The site on this target, a GCN5-related N-acetyltransferase from Eubacteriales, posed a problem of mixed chemistry. Acidic and basic side chains lay among aromatic rings and small residues, spread over helices, strands and loops. A binder covering such a surface has to make up for the water it strips from charged groups while also fitting the uncharged patches between them. No experiments were involved: all structures and binding outcomes here were computational predictions.

Target sequence: MMKLRLRPCKREDGREVMKWFSDERQMRMWCRDGFTFPLTDGQMDNYYAELERDSRAWGFTALDEDGKPVGSFKMAAADYEADSVHMGYIVLAPEVRGRGVGQQMVSMAVTYAVELLGMKRVTLKVFDCNPGAKHCYEKVGFREEEYRKEDFPYREEMWGNSLMAYNRR

Starting binder, a nanobody (VHH) of 118 residues: EVQLVESGGGLVQPGGSLRLSCAASGFAFSFYVMSWVRQAPGKGLEWIGRISPASDAYYNPSLKSLVTISRDNSKNTLYLQMNSLRAEDTATYYCARVYPDLIEPAYWGQGTTVTVSS

Predicted complex (target, then binder):
């Protein structure tokens, strides 16, 4: 199994992340309507700049053994009264998909939130058209708490959306 | 500093129409999902809809036939067109910048009040 390392994101990581989507459908599973397809340098620069300015959000890049970026995610909307944080924009480089790398990355993210940040609860959302990701999150220990059947229209499709949570015991 | 300033509220008769505006500053408006939310007196917040950077709008199904959201990225302005207004549409209307993967607004304005009364 590949050894991952996490580091804080850097603006240049956007140049790698924007390459990880083969089509608009994959991009929409990642970001809903938050970006314009195709991704541009300007959009990625703005995304990373906003993370630098938001005291309740942090971006991370996962690296392979050679230091190559292979994964990305953010923690956002940190709530220190409720001890809750949301994990979003979770994506892997195509070459590492289907190999347990996603489960490892998300598990590392949960460990960071729980053990370093002291969070009791980590949430995320996943579309029902992406059952592989949902299965990955379940293996890490996320459980579905809410489901919205008709949440996001994409062309002739209508995607449902699950709110999933990892709750510390 | 992010600033959102709503305008265009006021008194309107039932069946009338009204267009609200939201002037945005302090951020690159064209990159962000924007939203409208309202709060009627004595009630909780009600989501009206959102609009993507590419101007694709999504609406609360109960309001879809009554409202239209648009944006002018060159003017950093968000709009809410309301038609066939009813007394129950009396509320304070807020413009908001939201995280697309969350429902809750990250930033929002002070609101503009719409009163629908004879």

Residues were numbered sequentially along each chain, not by an antibody scheme. In the starting model, all three binding loops (CDRs) met the target. Phe31 and Tyr32 of CDR1 lay against a target helix, in the stretch from Gly42 to Glu50. Arg50, Ser52 and Tyr58 of CDR2 gathered around target Asp33. In CDR3, Arg97 paired with target Glu50, while residues 99 to 102 reached target Asp54, Arg32, Gly34, Tyr89 and His86.

## Variant 1: D101S

For binding to the target, D101S was predicted to be detrimental. Binder Asp101, in CDR3, had rested against target Tyr89, and with serine there the binder could not be placed reliably. Serine is shorter and uncharged, so the loss of either reach or charge may have mattered. The starting design was kept.

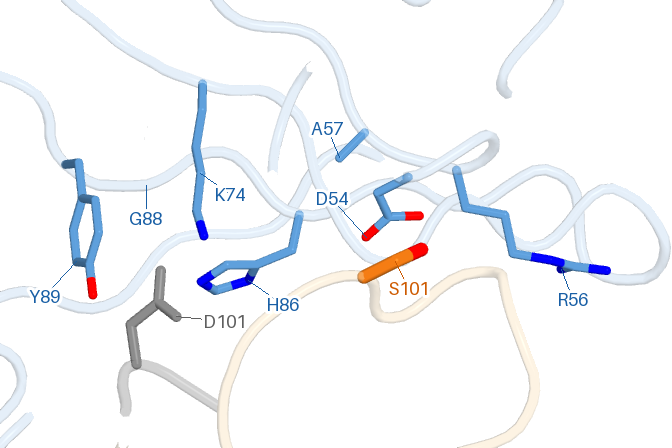
D101S laid onto the earlier design's pose, with the old side chain in gray, the new one in orange and target residues, including Lys74, His86 and Tyr89, in blue. Each close-up shows one of several predicted models, with close polar atoms joined by dashes; the text follows the consensus of the predictions, so the two can differ.

## Variant 2: Y58F

When introduced into this binder, Y58F impaired predicted binding. Binder Tyr58, in CDR2, had lain against target loop residues Asp33, Phe152 and Pro153, whereas the variant gave no dependable pose. Phenylalanine lacks only the hydroxyl, which may have suited the ring's position beside an acidic residue, but no hydrogen bond had been seen to support that reading. The mutation was dropped.

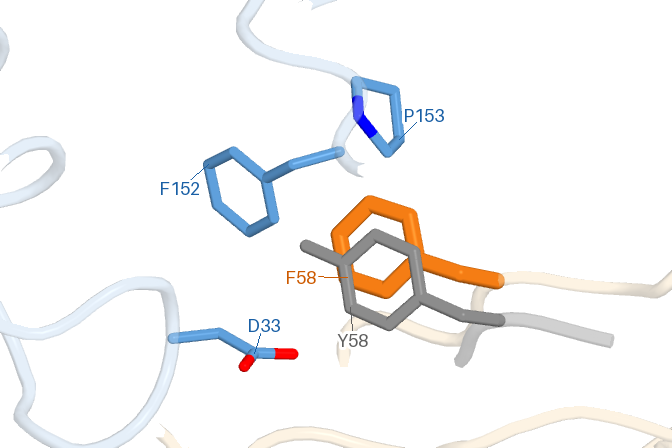
Y58F beside target Asp33, Phe152 and Pro153.

## Variant 3: R50H+D101Y

In the calculations, R50H+D101Y appeared to compromise binding. Binder Arg50 had formed a salt bridge with target Asp33, despite sitting near the like charge of target Arg32, and binder Asp101 had touched target Tyr89. The new contacts were uncertain. Histidine, shorter and mostly neutral, would probably give up the salt bridge, and tyrosine might crowd CDR3, but the two effects could not be separated. Neither mutation was kept.

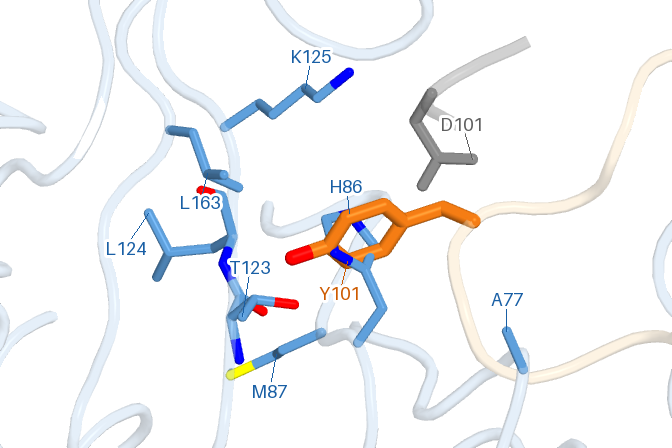
D101Y laid onto the earlier design's pose, near target Ala77, His86, Lys125 and Leu163.

## Variant 4: S52D+A57T

On assessment of S52D+A57T, the binder was predicted to underperform the best design so far, which remained the starting sequence. In CDR2, Ser52 had sat against target Asp33, while Ala57 had made no consistent contact. The variant could not be positioned with confidence. Repulsion between the new carboxylate and target Asp33 was a plausible cause, although an effect of the threonine could not be excluded.

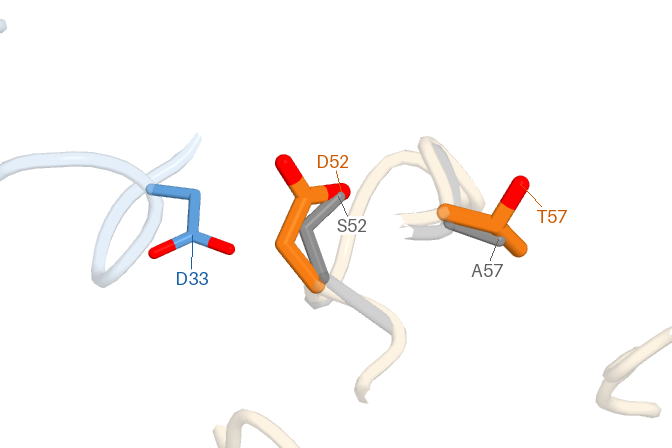
S52D+A57T laid onto the earlier design's pose, with target Asp33.

## Variant 5: F31I+I103V

For modelled binding, F31I+I103V was detrimental. Binder Phe31 had covered Gly42, Gln43 and Asn46 of the target helix, and binder Ile103 had only grazed target Lys125. No trustworthy complex emerged after the change. A flat ring may cover the shallow surface at a helical glycine better than branched isoleucine does, but neither mutation was examined alone. Both were set aside.

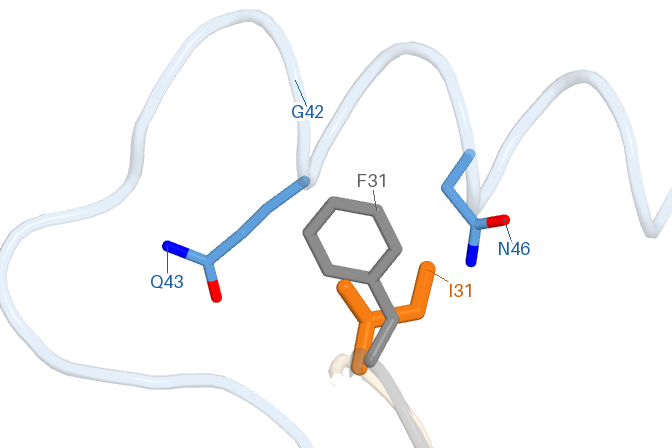
F31I laid onto the earlier design's pose, against target Gly42, Gln43 and Asn46.

## Variant 6: S52H+P53Y

Introduced together into CDR2, S52H+P53Y impaired computed binding. Binder Ser52 had contacted target Asp33, and binder Pro53 had brushed target Asp33, Gly34 and Thr36. The variant's placement was unresolved. Two rings may have been too bulky so near this target loop, and removing proline may also have loosened CDR2. The starting design again stayed.

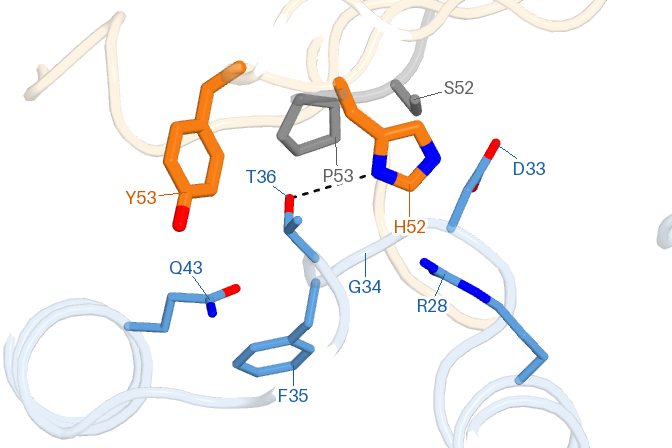
S52H+P53Y beside target Asp33, Gly34, Phe35 and Thr36.

## Variant 7: Y32F

According to the predictions, Y32F appeared to boost binding, and the variant became the best design so far. Binder Tyr32 had hydrogen-bonded to target Asn46 and Glu50. Phe32 gave up those bonds but packed against both residues, and binder Gly26 gained a backbone hydrogen bond to target Arg53. Removing the hydroxyl may have let CDR1 settle differently along the helix. An interface hydrogen bond is not always a net gain, because both partners must first give up bonds to water.

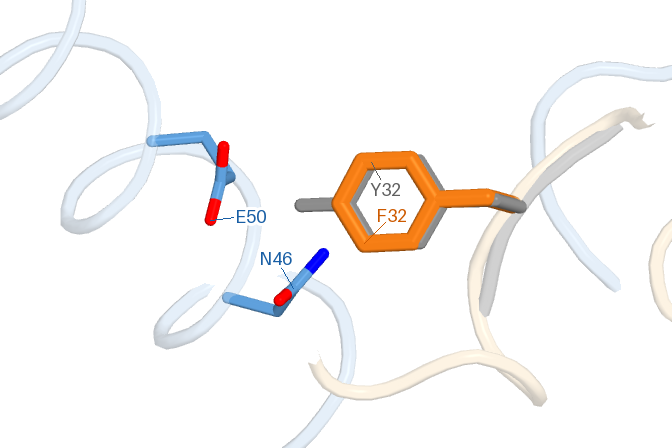
Y32F with target Asn46 and Glu50.

## Variant 8: Y58M

With Y58M, the binder was predicted to perform like the best design so far. Binder Met58 kept the tyrosine's contacts with target Phe152 and Pro153 but lost the one with Asp33. A flexible, nonpolar chain apparently served this hydrophobic patch about as well. Neither a ring nor a hydroxyl therefore seemed essential, which left the earlier result with phenylalanine, on a different background, unexplained. Tyr58 was retained.

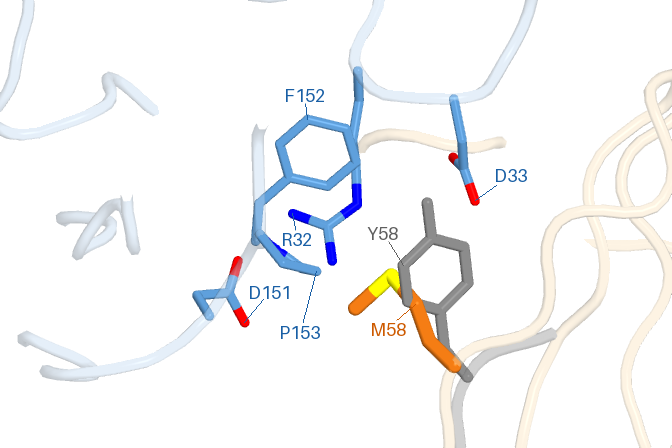
Y58M among target Asp33, Phe152 and Pro153.

## Variant 9: S52Q+A54Q

For binding to the target, S52Q+A54Q was predicted to be strongly detrimental. Binder Ser52 had rested on target Asp33, and binder Ala54 had made only glancing contact with target Thr36. With two glutamines, no reliable binding mode was found. As in variant 6, the result suggested little room for larger side chains here, without showing which position was responsible. The pair was discarded.

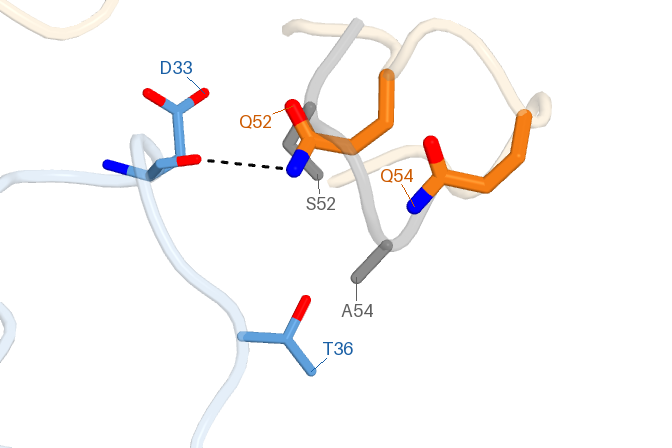
S52Q+A54Q near target Asp33 and Thr36.

## Variant 10: D101T

When introduced into this binder, D101T severely impaired predicted binding. Binder Asp101 had leaned on target Tyr89, but the threonine variant could not be docked convincingly. Both serine and threonine had now fared poorly as single mutations, suggesting that a small hydroxyl side chain could not stand in for the carboxylate. Asp101 stayed.

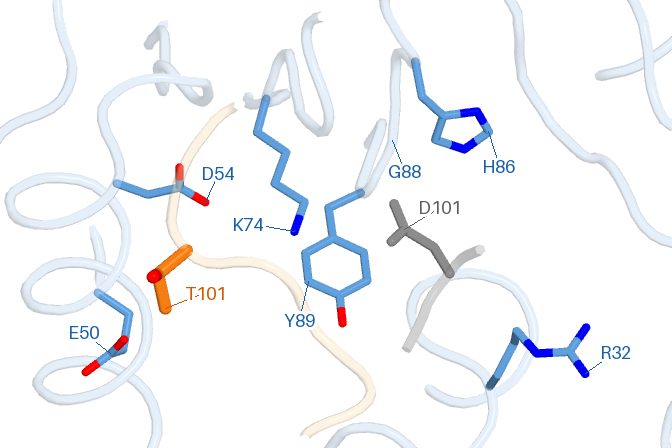
D101T laid onto the earlier design's pose, near target Lys74, His86, Gly88 and Tyr89.

## Variant 11: F31Y

In the modelling, F31Y appeared to boost binding, and it joined Y32F in the best design so far. Binder Tyr31 covered target Gly42, Gln43 and Asn46, just as phenylalanine had. A hydroxyl might suit these polar surroundings, but the unchanged contacts did not explain the gain.

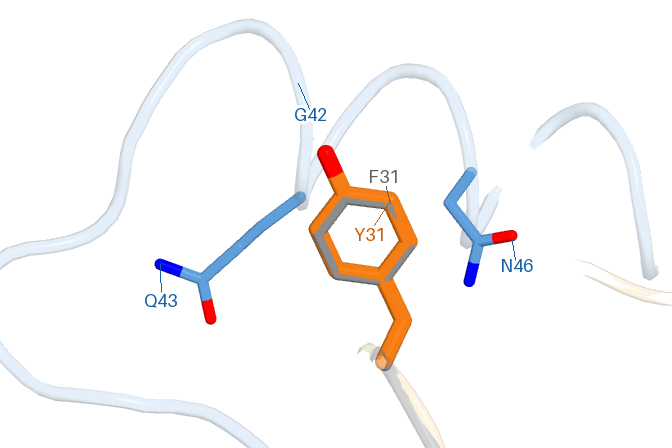
F31Y against target Gly42, Gln43 and Asn46.

## Variant 12: S52D+L102H

On assessment of S52D+L102H, the binder fell far below the best design so far in predicted binding. Binder Ser52 had touched target Asp33, and binder Leu102 had packed against His86 on a target strand. The variant had no well-defined pose. Aspartate again risked repulsion from target Asp33, while histidine put a polar ring in place of a hydrophobic contact. Either could have contributed, and neither was carried forward.

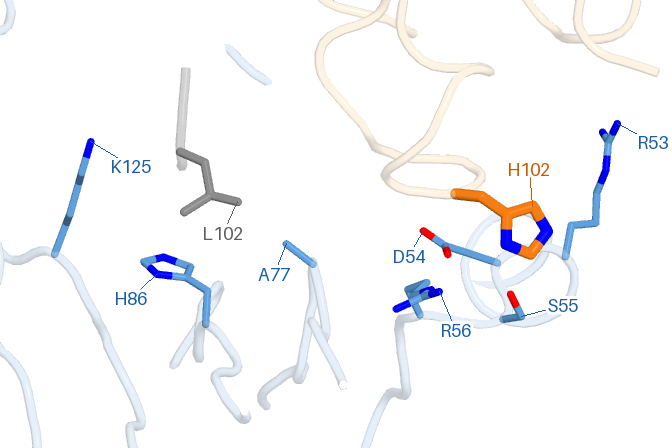
L102H laid onto the earlier design's pose, with target residues including Ala77, His86 and Lys125.

## Variant 13: D101E

For computed binding, D101E was neutral. Binder Glu101 kept the contact with target Tyr89 and reached target Lys74 to form a salt bridge, but binder Pro100 lost its backbone hydrogen bond to target Arg32. The gain and the loss may have cancelled. Set beside serine and threonine, glutamate pointed to a preference for negative charge at this position. Asp101 was kept.

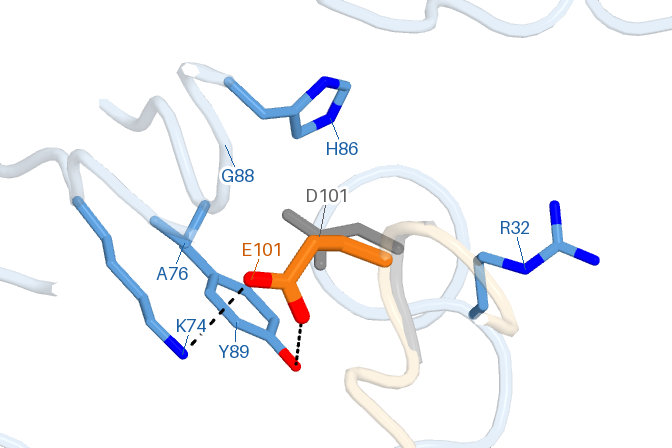
D101E with target Arg32, Lys74, His86 and Tyr89.

## Variant 14: D56Y+Y99D

When introduced into this binder, D56Y+Y99D greatly improved predicted binding, and both mutations entered the best design so far. Binder Tyr99 had hydrogen-bonded to target Asp54. Asp99 instead formed a salt bridge with target Lys74, and both hydrogen-bonded to and packed against target Tyr89.

Its CDR3 neighbours gained contacts too: Pro100 against target Arg32, Ile103 against target Leu163, and a hydrogen bond from Asp101 to target His86. Binder Tyr58 lost its contact with target Phe152. Binder position 56, in CDR2, had no persistent target contact before or after. The new charge pair and a better-seated CDR3 were thus the likelier explanation, although no variant separated the two mutations.

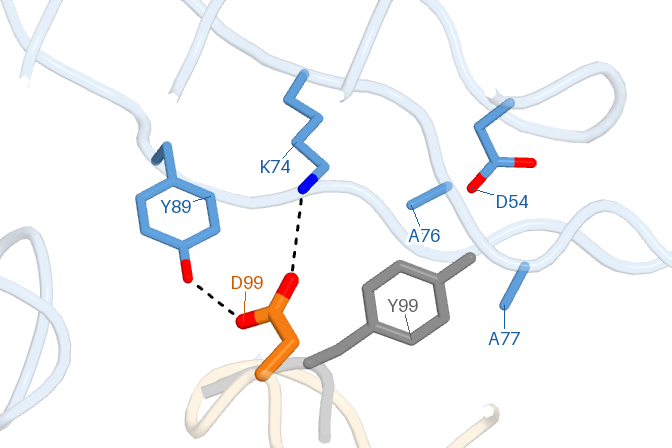
Y99D with target Asp54, Lys74 and Tyr89.

## Variant 15: F32Y+D99S

In the calculations, F32Y+D99S appeared to compromise binding severely. Binder Phe32 had lain against target Asn46 and Glu50, and binder Asp99 had engaged target Lys74 and Tyr89. The variant yielded no credible placement. Serine could not supply the salt bridge, and tyrosine undid the favorable mutation of variant 7, so both may have contributed. Phe32 and Asp99 were retained.

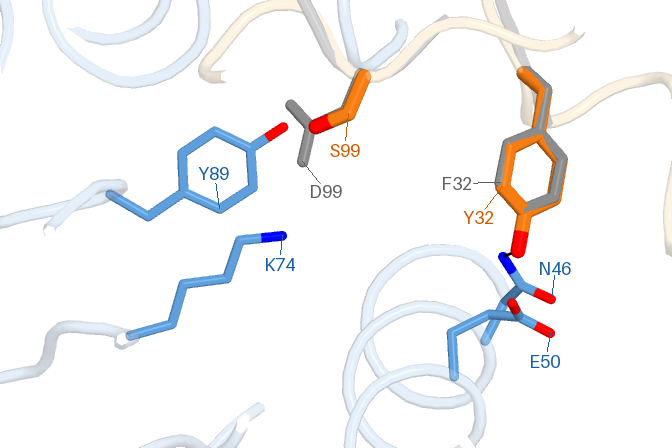
F32Y+D99S with target Asn46, Glu50, Lys74 and Tyr89.

## Variant 16: Y31F

With Y31F, the binder was predicted to perform like the best design so far. Either ring at binder position 31 covered target Gly42, Gln43 and Asn46. The hydroxyl's advantage in variant 11 was not evident here, so it may have depended on the rest of the interface. Tyr31 stayed.

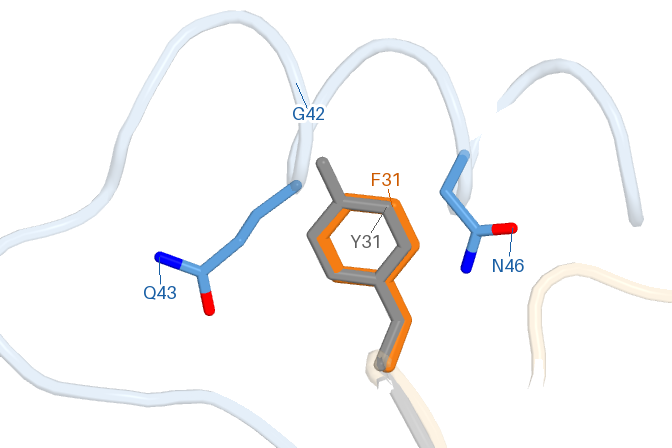
Y31F against target Gly42, Gln43 and Asn46.

## The resulting design

The best design overall was variant 14, which carried F31Y+Y32F+D56Y+Y99D and ranked far above the start in predicted binding. Its interface was modelled with confidence.

Final sequence: EVQLVESGGGLVQPGGSLRLSCAASGFAFSYFVMSWVRQAPGKGLEWIGRISPASYAYYNPSLKSLVTISRDNSKNTLYLQMNSLRAEDTATYYCARVDPDLIEPAYWGQGTTVTVSS

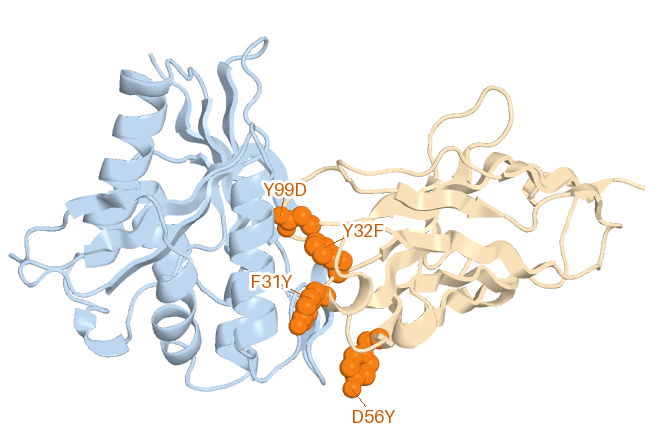
The whole final complex, with the target in pale blue, the binder in pale orange and the side chains that differ from the start as orange spheres.

## What the predictions favored

Against the target helix, the predictions favored aromatic rings in CDR1: tyrosine or phenylalanine at binder position 31, and phenylalanine over tyrosine at 32. Around target Asp33, they favored keeping binder Arg50 as a charge partner and the compact Ser52, Pro53 and Ala54, although these were changed only in double mutants. Binder position 58, beside target Pro153, accepted tyrosine or methionine.

In CDR3, the favored arrangement had aspartate at 99, facing target Lys74 and Tyr89, and an acidic residue at 101. Binder Leu102 and Ile103 supplied nonpolar contacts with the target's strands, and binder Arg97, which was never varied, paired with target Glu50.

The predictions argued against serine or threonine at binder position 101 and phenylalanine at 58. On the less direct evidence of paired mutations, they also argued against acidic or bulky residues at 52, isoleucine at 31, histidine at 50 or 102, and loss of the charge at 99.